# Shaping a nanobody against XisI

The target is XisI, a protein from Cyanobacteriota; the sequence used here may be just one domain of it. The site is a set of strands bordered by loops and a little helix, mixing hydrophobic side chains with polar and charged ones.

Target sequence: MDSHIIFYRECVKNFLGQYESLQDENSKIELIFDDERMRYMVLWVGWHKYKRIHQCAVHIDIVGDRILIQRNDTEDAIAEKLVEMGISQENILMSFIHPQHQDYEEKEVGVVAAIANAN

Starting nanobody: QVQLVESGGGMVQPGGSLRLSCAASGFKHGFSIDSWVRRAPGKGPEWVSDIISGEGSTWYADSVKGRFTISRDNAKNTLYLQMNSLKPEDTALYYCARELIFLSDSETHWGQGTQVTVSS

Modelled complex:
């Protein structure tokens, strides 16, 4: 196992681990960490008043030498935090932006990396 | 400092459409419920719509179901309310609000409001 993959996993799990104890009377955070497949999710589950909360708030994959932020429904600047932990900015991709919403020339070359830099 | 700023209000004829925006800044807490609330002249606040943080589940008041759509663009940190088939009854000052969840006391932040006027 490459040392940068171990480092990526430690960074992602340590960052997402901050959510582990979040709960109130009616809802909580559940962490779903699959180290074998390198899939990491943060679920918000419960109720707010009479409304059902069941949401994947964060979804991060590690694929090769890259971190794919598949979903971030928080106000946390996840890409910036991962860079502060030592991950190279060009290896973090914001994969939740559909290619059709990017500039035509950048959609095919690496616009996701440019968006991660903007965060 | 945290801030919510509404925009997109204005005057429109009945049957028309408007899109309200609410730009959020300075928030560092990751779990919230965002709302649109309106206040018609001489009335108390009326809840319009909720969305849980991000692009999650949505809820609507019966008076606006099928006509209004709440959405959020997390990359731009902006909440939207698309208002179609507007009626004179929709005339109000529209506020966005963000309730921060998992704090020891609930903490709700409000914008300044944007005026929507529907009249012929």
């Amino acid at each position: 196992m490459d040392s940068h993959i171990i480092f990526y996993r430690e960074c992602v799990k340590n960052f997402l681990g901050q959510y582990e104890s979040l709960q109130d009377e009616n809802s909580k955070i559940e962490l779903i960490f699959d180290d074998e497949r390198m899939r990491y999710m943060v679920l918000w589950v419960g109720w707010h008043k009479y409304k059902r909360i069941h949401q994947c708030a964060v979804h991060i994959d590690i694929v090769g030498d890259r971190i794919l932020i598949q979903r971030n429904d928080t106000e946390d600047a996840i890409a910036e935090k991962l860079v502060e932990m030592g991950i190279s900015q060009e290896n973090i991709l914001m994969s939740f932006i559909h290619p059709q919403h990017q500039d035509y020339e950048e959609k095919e070359v690496g616009v996701v990396a440019a968006i991660a830099n903007a965060n | 400092q945290v801030q919510l700023v509404e925009s997109g209000g204005g005057m429109v004829q009945p049957g028309g459409s408007l899109r309200l925006s609410c730009a959020a800044s300075g928030f560092k807490h990751g779990f919230s419920i965002d709302s649109w609330v309106r206040r018609a002249p001489g009335k108390g606040p009326e809840w319009v719509s909720d969305i849980i943080s991000g692009e999650g589940s949505t809820w609507y008041a019966d008076s606006v179901k099928g006509r209004f759509t709440i959405s959020r663009d997390n990359a731009k940190n902006t909440l939207y309310l698309q208002m179609n088939s507007l009626k004179p009854e929709d005339t109000a000052l529209y506020y966005c609000a963000r309730e921060l969840i998992f704090l020891s006391d609930s903490e709700t932040h409000w914008g300044q409001g944007t005026q929507v006027t529907v009249s012929s």

All structures and binding effects described here are inferred by computation, and none has been observed experimentally. Residues are numbered sequentially along each chain, without an antibody numbering scheme.

Initially, the binder's F31 in CDR1 and F102 in CDR3 share a hydrophobic patch formed by the target's L22, I29 and W44. CDR2 lies along the target's K51, I53 and Q55. Each candidate is made from the working design, the best one so far, and compared with it.

## CDR2 and the hydrophobic patch

G56R, in CDR2, ranks about the same and is not kept. The glycine only grazes the target's Q55, and the arginine finds no lasting partner, which probably explains the indifference.

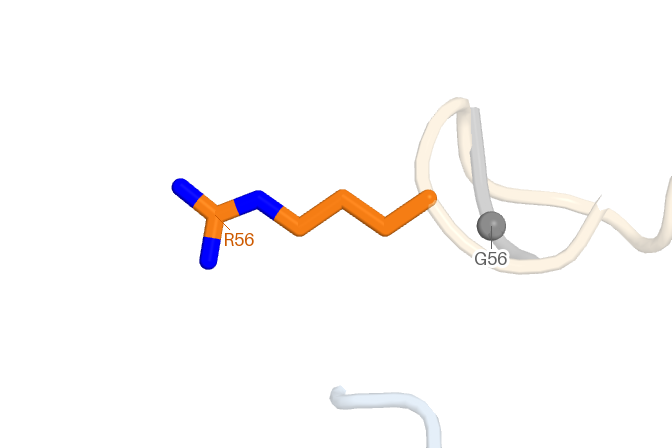
G56R, with the old binder laid onto the new pose, the old side chain gray and the new one orange; target residues, blue in close-ups, are too distant to appear here. Here and below, any dashes link polar atoms that lie close in one sampled model; the description keeps to bonds found in a majority of the models.

F31Y/W59E, spanning CDR1 and CDR2, ranks far worse. Beforehand, F31 nestles among the target's Y19, L22, I29, W44 and T74, while W59 rests on the target's K51. The variant cannot be placed reliably, so its contacts are unknown. Burying a hydroxyl in the patch may be costly, but either mutation could be responsible.

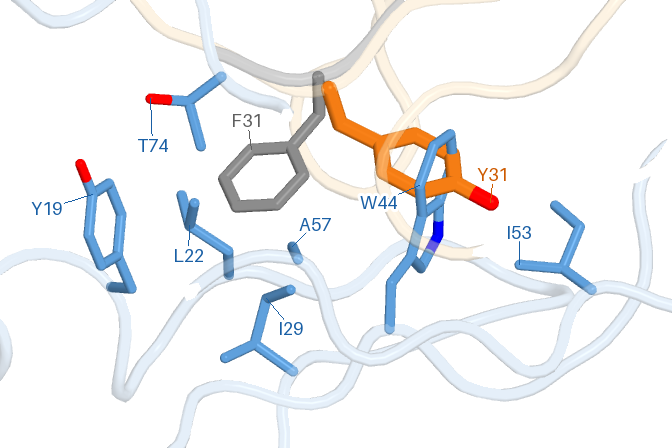
F31Y, with the variant laid onto the earlier design's pose, among the target's Y19, L22, I29, W44 and T74.

F102I, in CDR3, is predicted to weaken binding. The phenylalanine spreads across the target's L22, Q23, D24, S27, K28, I29 and W44. Isoleucine keeps the hydrophobic partners and adds a backbone hydrogen bond with Q23, but gives up D24, S27 and K28. The broad ring appears to cover this surface better.

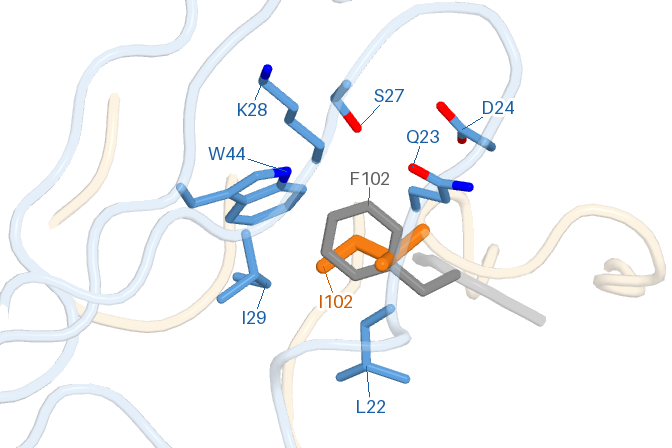
F102I beside the target's L22, Q23, D24, S27, K28, I29 and W44.

## Along the target's Q55 strand

G30A/I52T is predicted to improve binding and becomes the working design. In CDR1, alanine packs against the target's T74, which glycine only skimmed. In CDR2, threonine keeps contact with the target's I53, reaches W44 and hydrogen-bonds to Q55, where isoleucine merely packed. Its methyl and hydroxyl plausibly suit this border between oily and polar surface. The binder's D50 loses its salt bridge to the target's K51, and neither mutation can be credited alone.

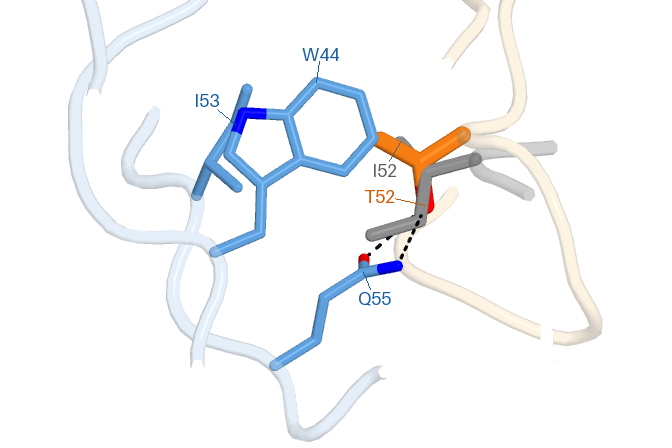
I52T with the target's W44, I53 and Q55.

S57Q ranks higher and is carried forward. This CDR2 serine hardly reaches the target, whereas glutamine hydrogen-bonds to the backbone of the target's R52 and H54 and lies against I53. The longer side chain seems to bridge the gap, presenting an amide that can both donate and accept hydrogen bonds. The binder's D50 also regains its salt bridge to the target's K51.

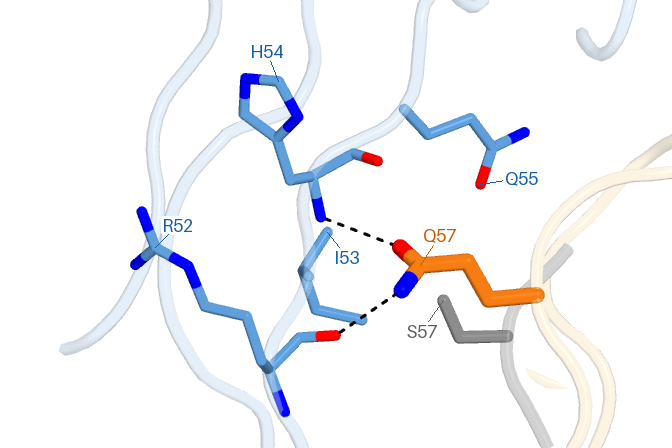
S57Q alongside the target's R52, I53, H54 and Q55.

With W59D/E99L, predicted binding is much weaker. In CDR2, tryptophan covers the target's K51 and I53, while aspartate touches only K51 and forms no salt bridge despite its charge. In CDR3, leucine cannot replace glutamate's hydrogen bond to the target's H48 and has no stable contact. Either loss could matter.

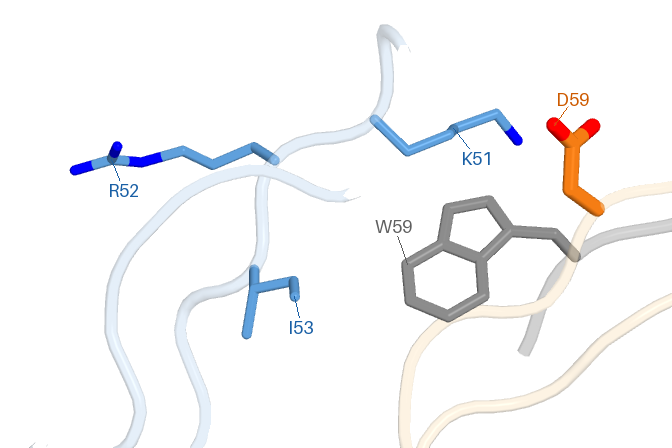
W59D near the target's K51, R52 and I53.

S53T leaves the ranking essentially unchanged, so serine stays. Both residues make a backbone hydrogen bond from CDR2 to the target's Q55. Threonine exchanges a hydrogen bond to the backbone of the target's D73 for packing against D73 and T74, apparently an even trade.

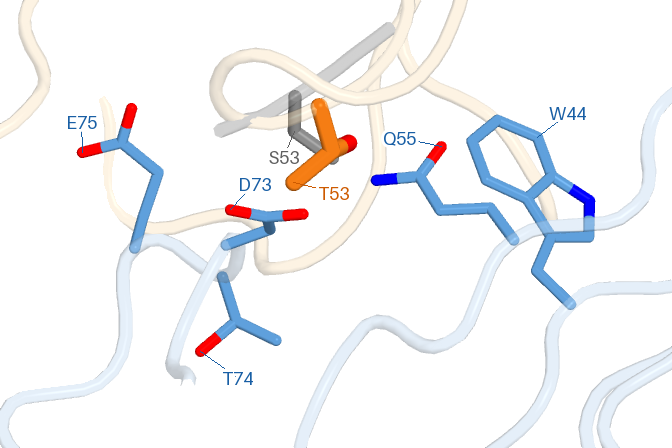
S53T among the target's W44, Q55, D73, T74 and E75.

## Around the target's H48 and W44

I33N, in CDR1, is expected to hurt binding. Isoleucine leans on the target's W44 and H48. Asparagine stays against H48 and even hydrogen-bonds to it, but leaves W44. The new polar bond seems a poor exchange for hydrophobic contact with the tryptophan.

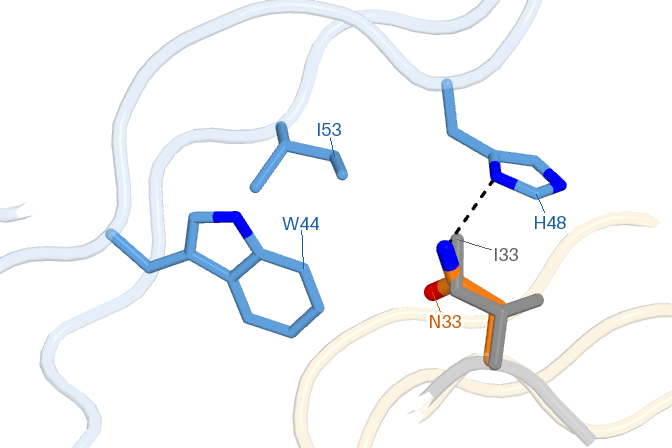
I33N with the target's W44, H48 and I53.

The CDR3 pair E99P/F102N ranks far lower. Proline drops the hydrogen bond to the target's H48, and asparagine shrinks the phenylalanine's wide footprint to a faint touch on the target's L22. Uncovering the patch is a likely cost, consistent with F102I, though proline may also distort the loop.

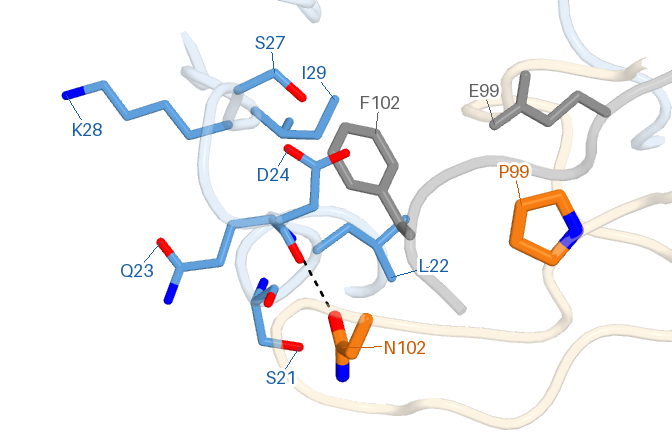
F102N and E99P, with target residues including L22, Q23, D24 and I29.

## The target's D73–E75 loop and its neighbours

H29S/S32I/S106G is predicted to strengthen binding, and all three mutations join the working design. In CDR1, isoleucine at position 32 packs against the target's E75, which serine scarcely reached; even a glutamate offers carbon atoms to lean on. Binder position 29 remains marginal, and position 106 in CDR3 has no steady contact before or after. S32I is the most visible explanation, but it is not tested alone.

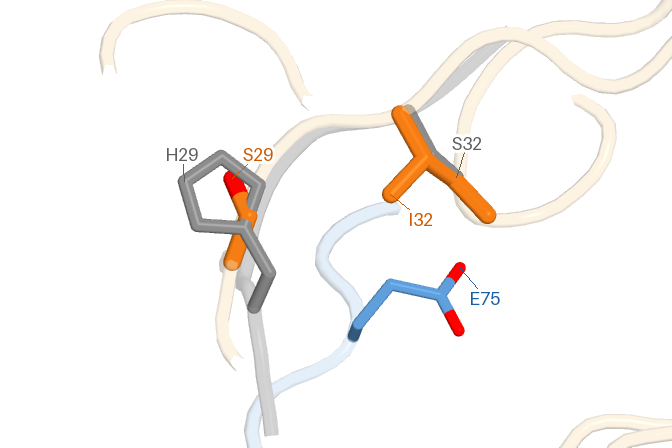
S32I and H29S near the target's E75.

F31L/S53Y is predicted to impair binding severely. Leucine retains only the target's W44 from the phenylalanine's extensive pocket. Tyrosine lies across the target's D73, T74 and E75, and serine's backbone hydrogen bond to Q55 disappears. An underfilled pocket and a crowded loop are both plausible causes.

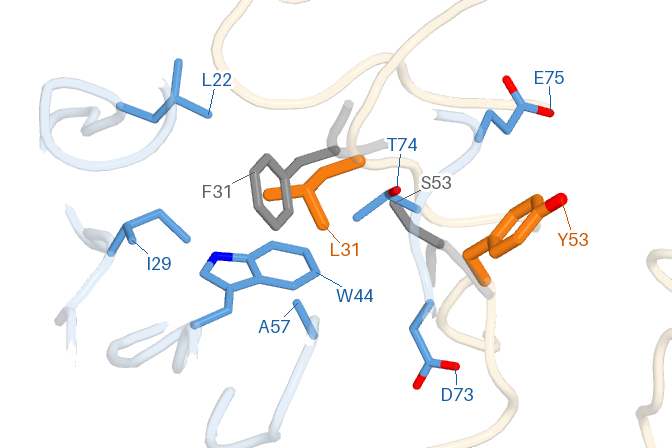
F31L and S53Y with the target's L22, I29, W44, A57 and D73–E75.

T52Q/G56V/W59V, all in CDR2, ranks much worse. Glutamine preserves the hydrogen bond to the target's Q55 but loses threonine's contact with W44. Valine at binder position 56 remains peripheral, while valine at 59 keeps the target's K51 and lets go of I53. The binder's Q57 also loses part of its hold on the strand, suggesting that the whole loop sits less well.

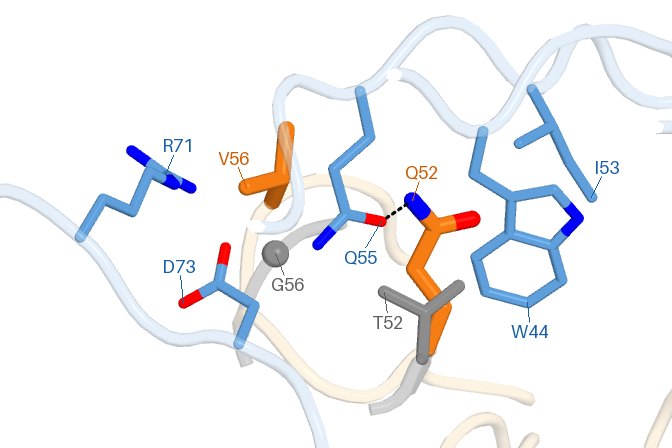
T52Q and G56V with the target's W44, I53, Q55, R71 and D73.

T52R/S53Y/E99R is expected to hurt binding badly. Arginine at binder position 52 still meets the target's W44 and Q55, and tyrosine again covers the D73–E75 loop. Arginine at 99 abandons the target's H48 for a salt bridge with D24, while the binder's W47 and D50 both lose the target's K51. The larger residues find partners, but perhaps by displacing the rest of the interface.

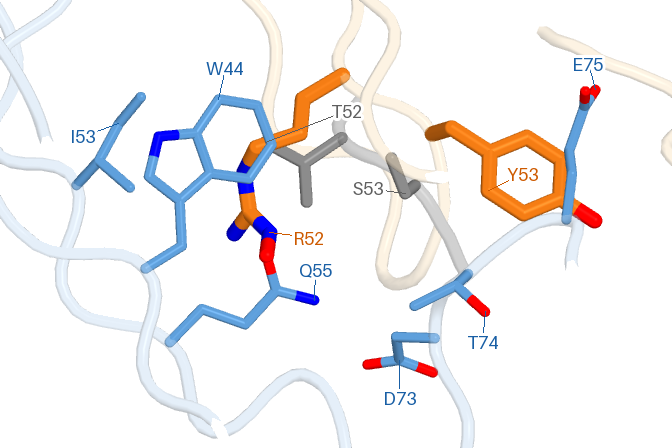
S53Y and T52R with the target's W44, I53, Q55 and D73–E75.

For F31T/D50W, the ranking is far lower. Threonine makes no lasting contact in the pocket that phenylalanine filled. In CDR2, tryptophan replaces the salt bridge to the target's K51 with packing against H48, K51 and I53. The vacated pocket is a likely cause, although the lost charge pair may contribute.

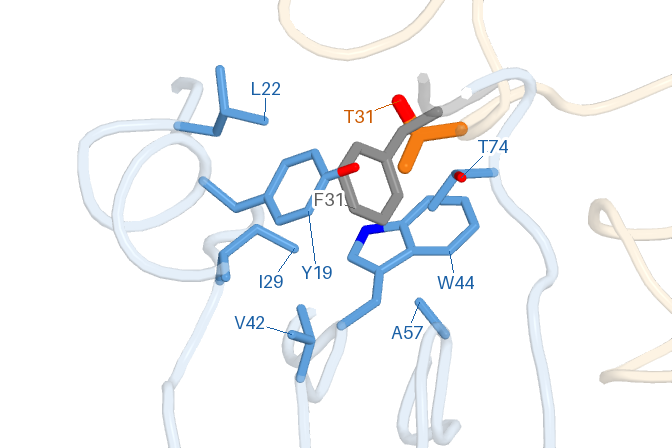
F31T among the target's Y19, L22, I29, V42, W44, A57 and T74.

S53K alone is predicted to weaken binding greatly. Lysine lies along the target's D73–E75 loop and forms a salt bridge with E75, but the backbone hydrogen bond to Q55 is gone. CDR1 suffers too: A30 loses its backbone bond to the target's E75, I32 its packing on that residue, and F31 its contact with the target's T74. Since threonine is tolerated here, the likely problem is a long side chain intruding on its neighbours.

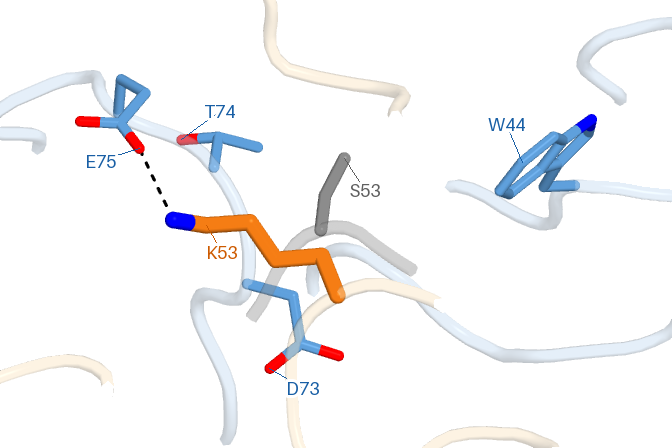
S53K beside the target's W44, D73, T74 and E75.

K28T/E55G ranks better and is adopted. In CDR1, threonine just brushes the target's E75, where lysine had no stable partner. CDR2 position 55 makes no steady contact in either form. The binder's S53 gains packing against the target's E75 but loses its backbone bond to Q55, and the binder's G54 loses one to the target's D73. These contacts do not clearly explain the gain.

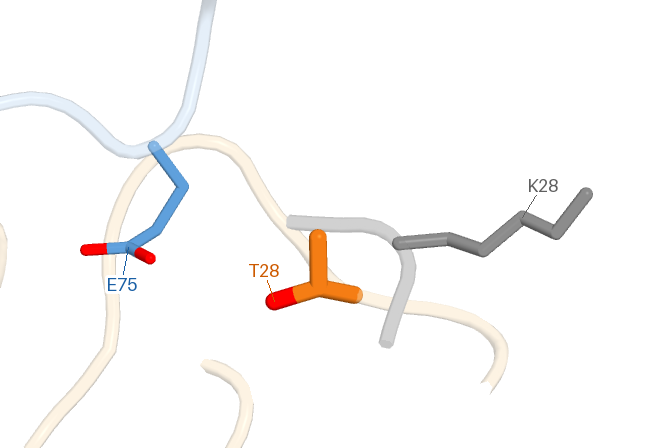
K28T near the target's E75.

## CDR2 and CDR3 at the target's W44

T52I/F102I ranks far worse and is set aside. Restoring isoleucine at binder position 52 gives packing against the target's W44, I53 and Q55, but removes the hydrogen bond to Q55. Isoleucine at 102 falls short of the target's S27 and K28. F102I alone carried a smaller penalty, hinting that threonine matters too, although that comparison used an earlier working design.

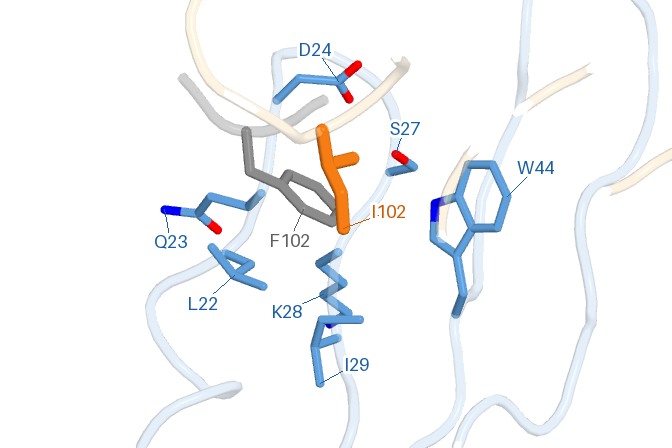
F102I with the target's L22, Q23, D24, S27, K28, I29 and W44.

## The whole interface

The best design overall carries K28T/H29S/G30A/S32I/I52T/E55G/S57Q/S106G. It ranks far better than the start, and its interface is predicted with confidence.

Final nanobody: QVQLVESGGGMVQPGGSLRLSCAASGFTSAFIIDSWVRRAPGKGPEWVSDITSGGGQTWYADSVKGRFTISRDNAKNTLYLQMNSLKPEDTALYYCARELIFLSDGETHWGQGTQVTVSS

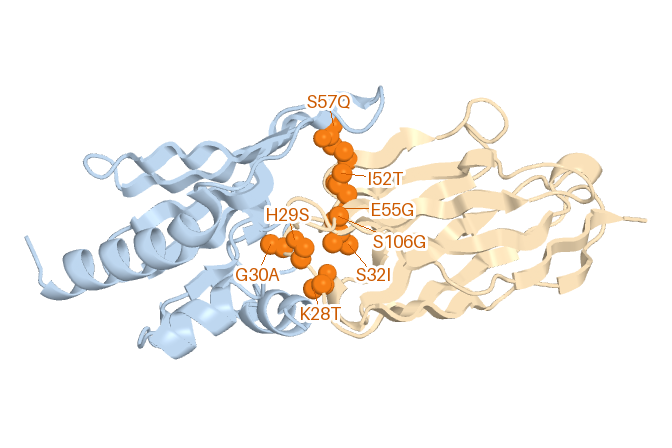
The final complex, with the target pale blue, the binder pale orange and side chains that differ from the start as orange spheres.

The predictions favor phenylalanine at binder positions 31 and 102, covering the target's L22, I29 and W44, with a hydrophobic residue at binder position 33 against the target's W44 and H48. Single mutations support this at 102 and 33, while the case for F31 rests on combinations.

In CDR2, they favor glutamine at 57 to reach the target's backbone, and a small serine or threonine at 53. Combined mutations also point to the binder's T52 at the target's W44 and Q55, and to the binder's A30 and I32 beside the target's E75. With the same caution, they support keeping the binder's D50 and W59 on the target's K51, and the binder's E99 on the target's H48.

The changes to avoid, by these predictions, are smaller or more polar residues over the hydrophobic patch and long or bulky ones at binder position 53. A new hydrogen bond or salt bridge is not necessarily expected to help when it comes at the expense of existing packing.